Nanobody variants against a bacterial DUF1905 domain-containing protein

Target sequence: MDEYERKIKAKVWLYPGPSPWYFITIPEKNSLEIKKKFGAFHRGWGSIPVRIRLGLTNWDTSIFWEKKGTYILPIKKSVRASEKITSGDTVSFTMTIQNIV

Starting nanobody, numbered sequentially along the chain: EVQLVESGGGVVQPGGSLRLSCVASRITISLFFSAWYRQTPGNQRDWLATIIGDIGTNYADSVKGRFTVSRDNAKNTVYLQMNSLRPEDTALYYCRDYSYDYWGQGTLVTVSS

In silico complex, binder last:
């Protein structure tokens, strides 16, 4: 079982609209690295399961490919509250990806 | 060219239920960040519900408690379960994918006795 882990520093942004949601764009270098390493293991739906460690919080989620050619990471409300994250903040986190079997 | 396809619309009596489905035409359209809207003639599309994968959902007040959005990862399909339907729920229902900003063609729901 191969494991891929990277420390990432990126800015939080808000998708506006009737149901706004908070995201981090995985930097282009990291996105291309991830696509190169795991792109062949996408079994169809353009998303990759990840574990995120940010501050004192660990959680499982997915990153997914979007039309600009990067992965984006949604940040659930409970994490934003406990880590005091809002749009415009720069955050540092560890992202772990395991091979898909 | 059609990127998203809704289905499951039809005619139902008040108090009834329907489940709508949305599938993507391409494998790269994950529907991970998607929503349901509806439209009556002469009006803008009204937002109903949003889903982000298995992380969260949000609903418009008009449908909270009656409608449930969900996603089947294995089938890459997003659903809208509509319960306790009312005549005012009669509309053309659209699926939207936020990652690529695609809309489907709509599926008609008619609630009448």
């Amino acid at each position: 079982m191969d494991e891929y882990e990277r420390k990432i520093k990126a800015k939080v942004w808000l998708y506006p609209g009737p149901s706004p949601w908070y995201f981090i764009t995985i930097p282009e270098k990291n996105s291309l690295e991830i696509k190169k390493k795991f792109g062949a293991f996408h079994r169809g739906w353009g998303s990759i399961p990840v574990r995120i460690r940010l501050g004192l919080t660990n959680w499982d989620t997915s990153i997914f490919w979007e039309k600009k050619g990067t992965y984006i990471l949604p940040i659930k409300k409970s994490v934003r509250a406990s880590e005091k994250i809002t749009s415009g903040d720069t955050v540092s986190f560890t992202m772990t990806i395991q091979n898909i079997v | 060219e059609v990127q998203l396809v809704e289905s499951g619309g039809g005619v139902v009596q008040p108090g009834g239920s329907l489940r709508l489905s949305c599938v993507a035409s391409r494998i790269t359209i994950s529907l991970f960040f998607s929503a349901w809207y509806r439209q009556t003639p002469g009006n803008q599309r009204d937002w109903l519900a949003t889903i982000i994968g298995d992380i969260g959902t949000n609903y418009a007040d008009s449908v909270k408690g009656r409608f449930t959005v969900s996603r089947d990862n294995a089938k890459n399909t997003v659903y809208l379960q509509m319960n306790s339907l009312r005549p005012e729920d009669t509309a053309l229902y659209y699926c939207r994918d936020y990652s690529y900003d695609y809309w489907g063609q709509g599926t008609l729901v008619t609630v009448s006795s």

All structures and binding outcomes here are computed predictions, and none comes from an assay.

1. What follows from swapping the nanobody's Ile55 to Gln in CDR2 and Ser99 to Ala in CDR3? Prediction: the variant is a better predicted binder and becomes the parent. Gln55 still lies against target Pro74, and its amide adds a hydrogen bond to target Thr61 that isoleucine could not make. Ala99 keeps serine's contacts with target Phe64 and Glu66 and gains a backbone hydrogen bond with target Lys67. Either swap could be responsible.

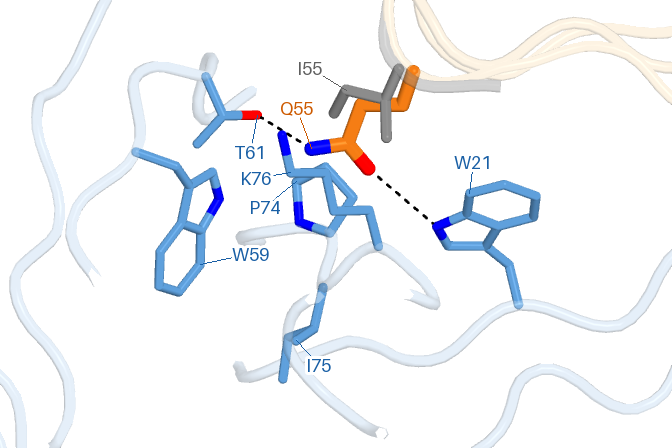
Ile55 to Gln near target Thr61 and Pro74, with the old side chain gray, the new one orange and target residues blue. Here and below, any dashes link polar atoms that lie close in one sampled model; a bond that most other predictions lack is treated as absent in the text.

2. What about Ser30 to Asn and Ser34 to Ala in CDR1, with Gln55 to Ile? Prediction: affinity is expected to fall sharply, and no reliable pose emerges. Ser30 lay against target Gly46, while Ser34 had no lasting contact. Isoleucine cannot keep Gln55's bond to target Thr61, which may contribute. The parent stays.

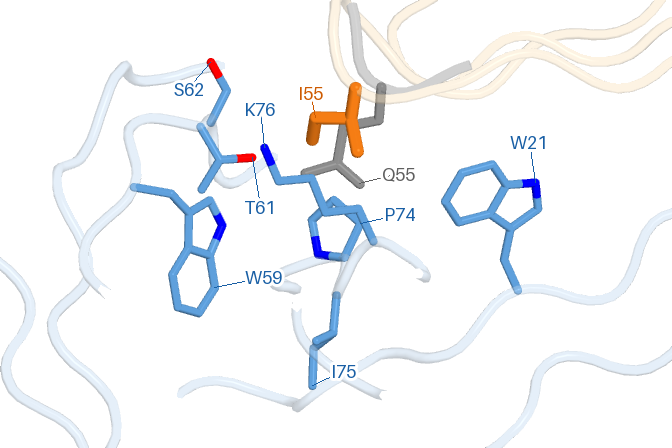
Gln55 to Ile near target Trp21, Thr61 and Pro74.

3. How do Phe33 to Leu in CDR1 and Tyr100 to Gly in CDR3 fare? Prediction: this is a far poorer predicted binder, with no dependable pose. Phe33 sat among target Tyr15, Phe23 and Phe64, and Tyr100 lay along target Glu66 and Lys67. Removing both rings probably sacrifices too much packing surface.

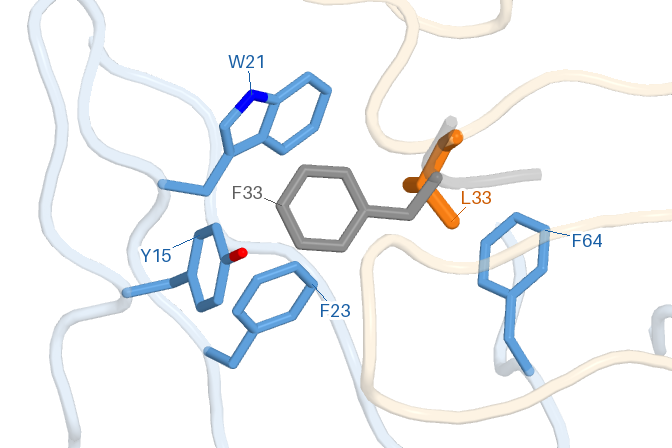
Phe33 to Leu near target Tyr15, Phe23 and Phe64.

4. What happens with Ile29 to Val and Ser30 to Asn in CDR1, plus Asn58 to Ser in CDR2? Prediction: the swaps diminish predicted binding. Asn30 bonds to the backbone of target Trp45, Val29 still only grazes that residue, and Ser58 keeps the hydrogen bond to target Ser19. However, the nanobody's Ile27 loses its backbone bond with target Gly46, and Gln55 leaves target Pro74 while gaining a bond to target Asp60. The losses may outweigh the new bonds.

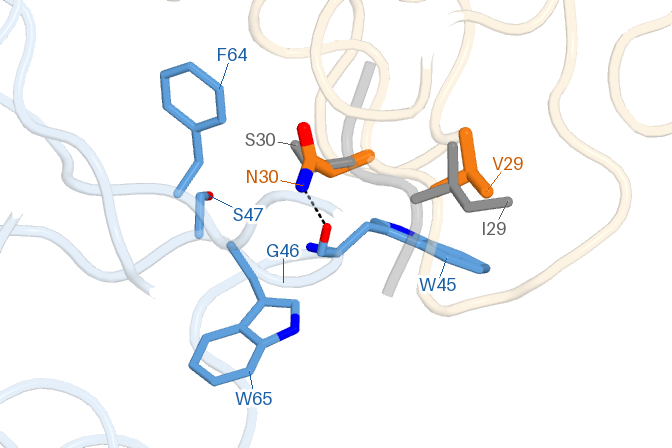
Ser30 to Asn and Ile29 to Val near target Trp45, Gly46 and Ser47.

5. What comes of Ile29 to Leu with Gly56 to Tyr in CDR2? Prediction: affinity is expected to drop steeply, and the pose is unresolved. Neither original residue had much target contact, so contacts do not explain this. Replacing a flexible glycine might strain the loop.

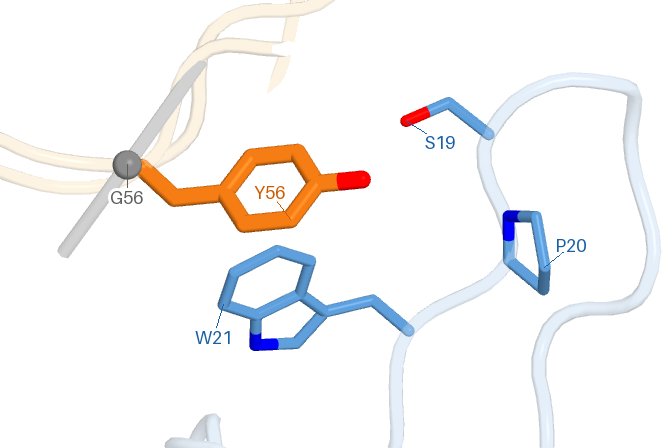
Gly56 to Tyr near target Ser19, Pro20 and Trp21, with the variant laid onto the parent's pose.

6. What do Thr28 to Arg in CDR1 and Gln55 to Arg do? Prediction: they greatly diminish predicted binding. The pose shifts, and Arg28 reaches target Trp45, but Arg55 keeps neither of glutamine's contacts with target Thr61 and Pro74. The nanobody's Ile27 also loses its bond with target Gly46. A long, charged side chain may fit poorly at position 55.

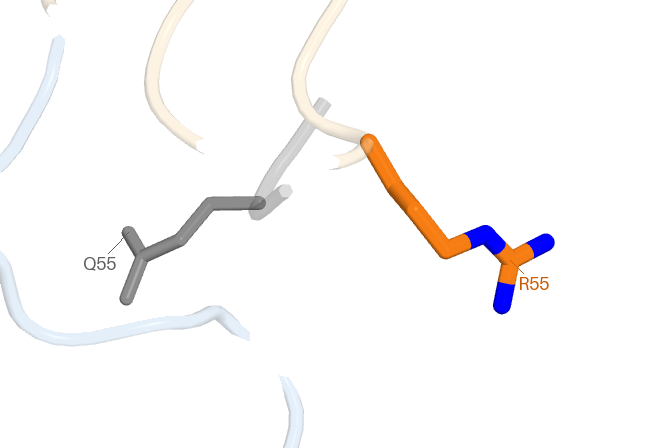
Gln55 to Arg, with the parent laid onto the new pose and no target residue near enough to draw.

7. How does the nanobody respond to Ile27 to Met and Ser30 to Trp in CDR1, with Thr50 to Leu in CDR2? Prediction: it is a much poorer predicted binder. Trp30 spreads over target Gly44, Trp45 and Gly46, and Leu50 still meets target Ser19. But Met27 loses steady contact, and the nanobody's Phe33 and Ala99 both leave target Phe64. The added bulk may push them off this aromatic patch.

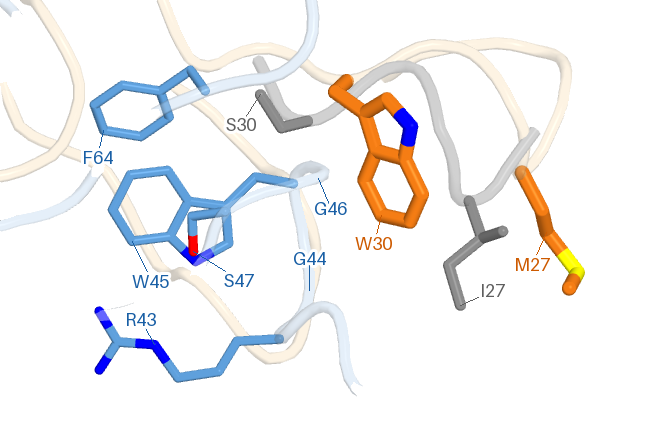
Ser30 to Trp and Ile27 to Met near target Gly44, Trp45 and Gly46.

8. What about Ile29 to Leu, Phe32 to Pro in CDR1 and Tyr98 to Ile in CDR3? Prediction: the swaps are expected to reduce affinity severely, leaving no credible pose. Phe32 covered target Ser62 and Phe64, and Tyr98 rested on target Tyr15. Both rings disappear, and proline may also distort CDR1.

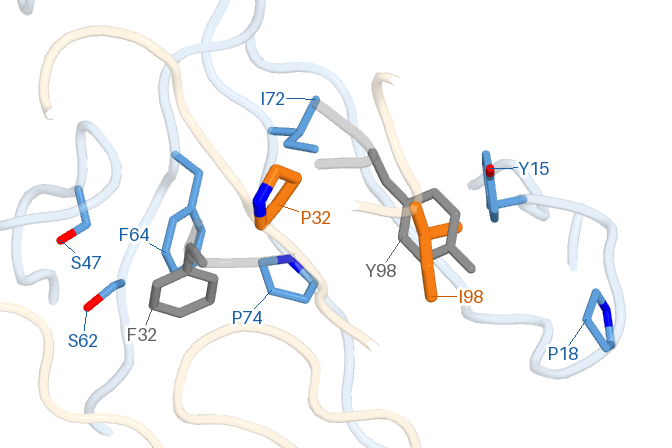
Phe32 to Pro and Tyr98 to Ile near target Tyr15, Ser62 and Phe64.

9. What follows from Ile52 to Leu in CDR2 with Ala99 to Tyr? Prediction: the pair is predicted to diminish binding greatly. Leu52 adds target Phe23 to its contacts with target Trp21 and Pro74. Tyr99 bonds to the backbone of target Trp65 and Glu66, but gives up target Phe64 and the bond with target Lys67. CDR1 also loses its hold on target Gly46, suggesting that the new contacts displace more useful ones.

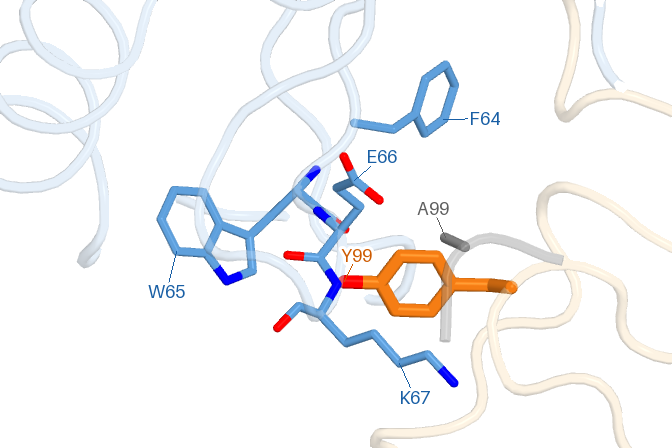
Ala99 to Tyr near target Phe64, Trp65, Glu66 and Lys67.

10. How do Arg96 to Lys and Tyr100 to Lys, both in CDR3, fare? Prediction: they give a far poorer predicted binder. Lys96 loses arginine's faint contact with target Tyr15. Lys100 only brushes target Trp65 and Lys67, where tyrosine packed along target Glu66 and Lys67. A flexible, positive chain is probably a weak substitute for a ring beside another lysine.

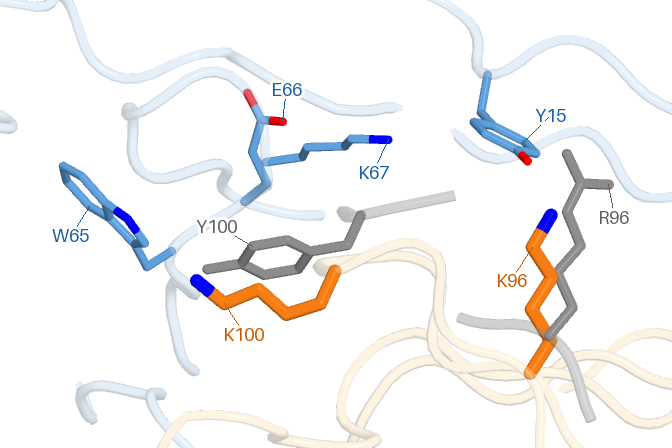
Tyr100 to Lys and Arg96 to Lys near target Tyr15, Glu66 and Lys67.

11. What happens with Phe32 to Trp, Phe33 to Ile and Tyr100 to Ser? Prediction: a large loss of affinity is expected, with no trustworthy pose. Both phenylalanines contacted target Phe64, and Tyr100 contacted target Lys67. Enlarging one ring apparently cannot offset removing two, though the effects are not separable.

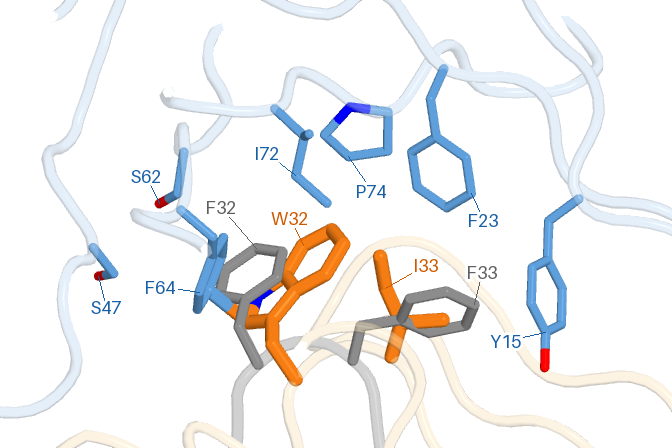
Phe33 to Ile and Phe32 to Trp near target Tyr15, Phe23, Ser62 and Phe64.

12. What does Arg96 to Ala do alone? Prediction: it sharply diminishes predicted binding. The nanobody adopts a different pose, with Ala96 against target Trp45. Arginine only skimmed target Tyr15, so its value may lie in supporting the shape of the nanobody's loops.

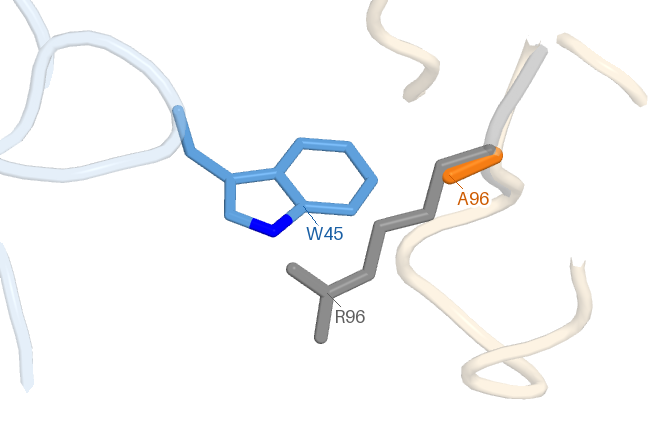
Arg96 to Ala near target Trp45, with the parent laid onto the new pose.

13. What about Ile27 to Tyr, Phe33 to Val and Arg96 to Glu? Prediction: this is a much poorer predicted binder, without a convincing pose. Losing Arg96 could suffice, as variant 12 suggests. Valine also offers target Tyr15, Phe23 and Phe64 less surface, and Tyr27 adds bulk beside target Trp45.

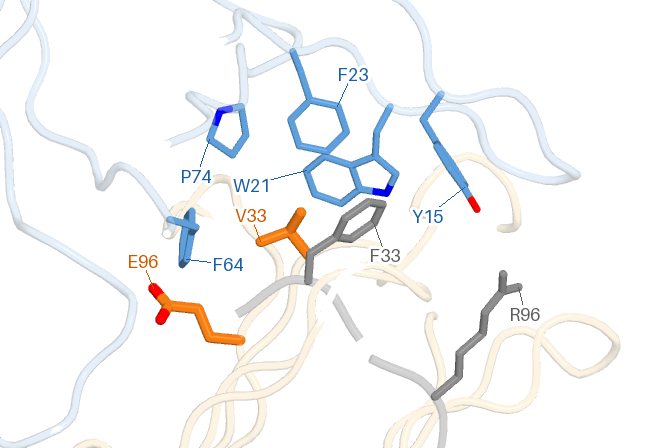
Phe33 to Val and Arg96 to Glu near target Tyr15, Phe23 and Phe64.

14. What comes of Thr28 to Tyr, Ile52 to Val and Tyr98 to Val? Prediction: they are expected to reduce affinity greatly. Val52 keeps target Trp21 and Pro74, Val98 keeps target Tyr15, and Tyr28 hardly reaches target Trp45. The nanobody's Ala99 loses its bond with target Lys67, but this only partly explains so large a drop.

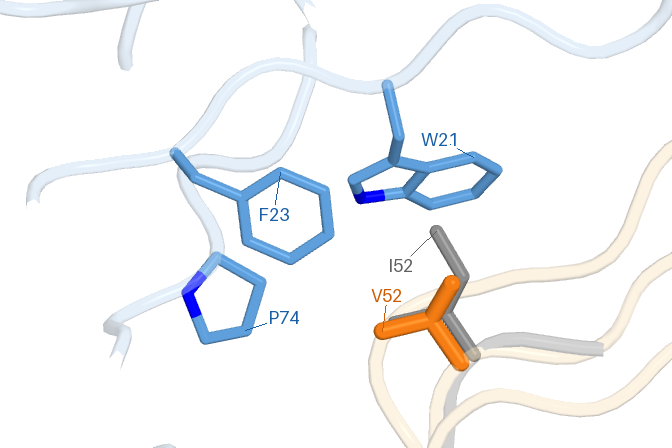
Ile52 to Val near target Trp21, Phe23 and Pro74.

15. How do Ile27 to Val, Phe32 to Asp and Tyr98 to His fare? Prediction: binding is predicted to diminish steeply. Asp32 trades target Ser62 and Phe64 for a hydrogen bond to target Ser47, and His98 leaves target Tyr15 to bond with target Glu66. Val27 loses the bond with target Gly46. These new polar contacts seem a poor exchange for aromatic packing.

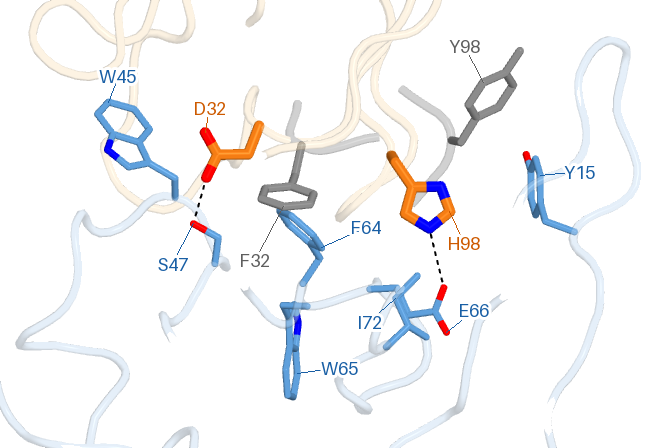
Phe32 to Asp and Tyr98 to His near target Tyr15, Ser47, Phe64 and Glu66.

16. What does Ile52 to Val do alone? Prediction: it is expected to enhance affinity, and this variant becomes the parent. Valine meets target Trp21 and Pro74 with one carbon fewer. The nanobody's Phe32 gains target Pro74 and Ser30 gains target Ser47, although Ile27 loses its bond with target Gly46. The smaller side chain may allow closer seating, and variant 14's drop probably arose from its other swaps.

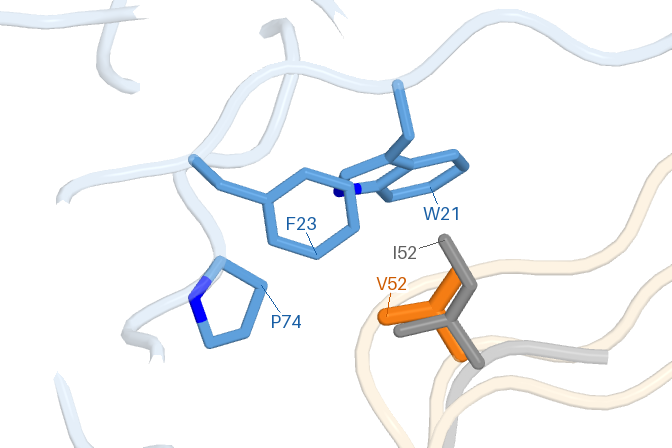
Ile52 to Val near target Trp21, Phe23 and Pro74.

17. What follows from Ile27 to Gly, Phe33 to Trp and Ser34 to Ala? Prediction: together they boost predicted binding, and all three pass into the new parent. Trp33 keeps target Tyr15, Phe23 and Phe64, while its larger ring also reaches target Trp13 and Ile72. Gly27 restores the backbone bond with target Gly46, and Ala34, like serine, makes no steady contact. Fuller packing is a plausible cause, but no swap is isolated.

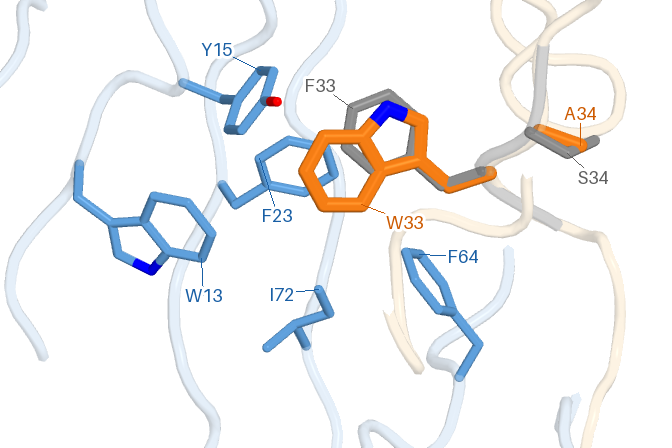
Phe33 to Trp and Ser34 to Ala near target Trp13, Tyr15, Phe23, Phe64 and Ile72.

18. What about Thr28 to Ala, Asn58 to Ser and Tyr102 to Leu in CDR3? Prediction: expected affinity is essentially unchanged, so the parent stays. Ser58 preserves the hydrogen bond to target Ser19, and positions 28 and 102 contribute little contact before or after. The nanobody's Gly27 loses its bond with target Gly46, so that bond appears dispensable here.

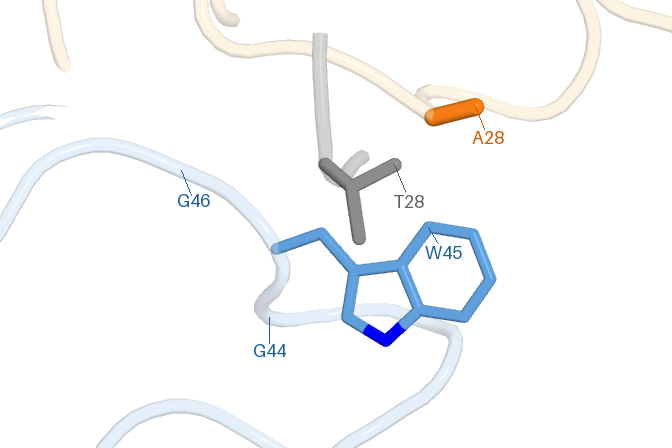
Thr28 to Ala near target Gly44, Trp45 and Gly46.

19. What happens with Thr28 to Asn and Ala99 to Phe? Prediction: the variant is a far poorer predicted binder. Phe99 keeps alanine's contacts and adds target Ile72, while Asn28 has no lasting contact. Yet the nanobody's Gly27 and Ser30 leave target Gly46, and Phe32 leaves target Ser62. As in variant 9, a ring at position 99 may dislodge CDR1.

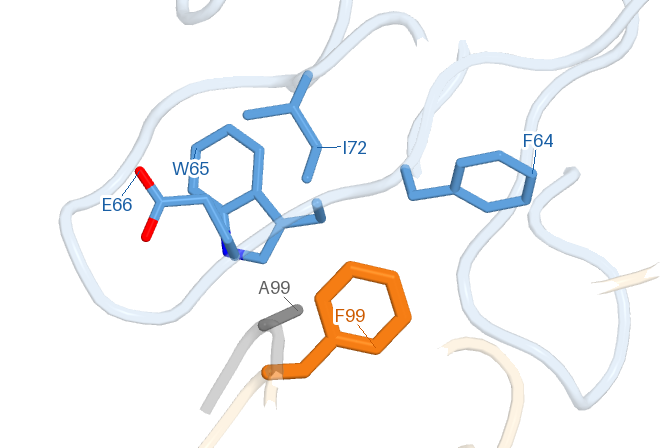
Ala99 to Phe near target Phe64, Glu66 and Ile72.

The best design is variant 17, a far better predicted binder than the start, with a confidently modelled interface. It carries Gly27, Trp33, Ala34, Val52, Gln55 and Ala99.

Final sequence: EVQLVESGGGVVQPGGSLRLSCVASRGTISLFWAAWYRQTPGNQRDWLATIVGDQGTNYADSVKGRFTVSRDNAKNTVYLQMNSLRPEDTALYYCRDYAYDYWGQGTLVTVSS

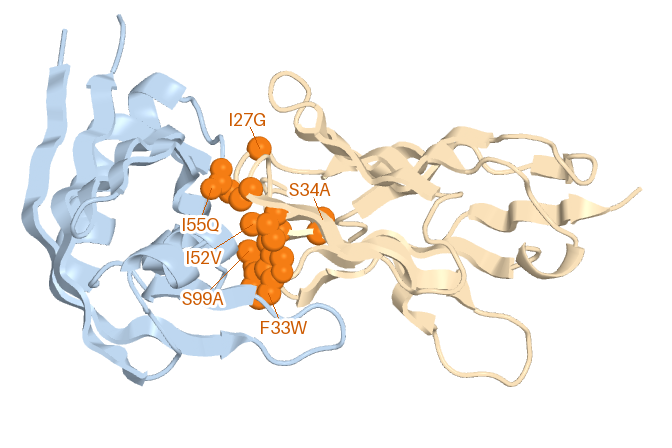
The final complex, with the target pale blue, the nanobody pale orange and side chains that differ from the start as orange spheres.

The predictions favor aromatic side chains at the heart of the nanobody's interface: Trp33 among target Trp13, Tyr15, Phe23, Phe64 and Ile72, Phe32 on target Ser62 and Phe64, Tyr98 on target Tyr15, and Tyr100 along target Trp65 to Lys67. Around them they favor compact residues, with Val52 against target Trp21 and Pro74, Ala99 beside target Phe64, and Gly27 and Ser30 at target Gly46. Neutral polar groups suit the edges, where Gln55 bonds to target Asp60 and Thr61, and Asn or Ser at position 58 bonds to target Ser19.

The predictions also favor keeping the nanobody's Arg96, despite its slight contact. They argue against removing the central rings, adding bulk at positions 30 or 99, or placing arginine at 55, although those changes were only tried alongside other swaps.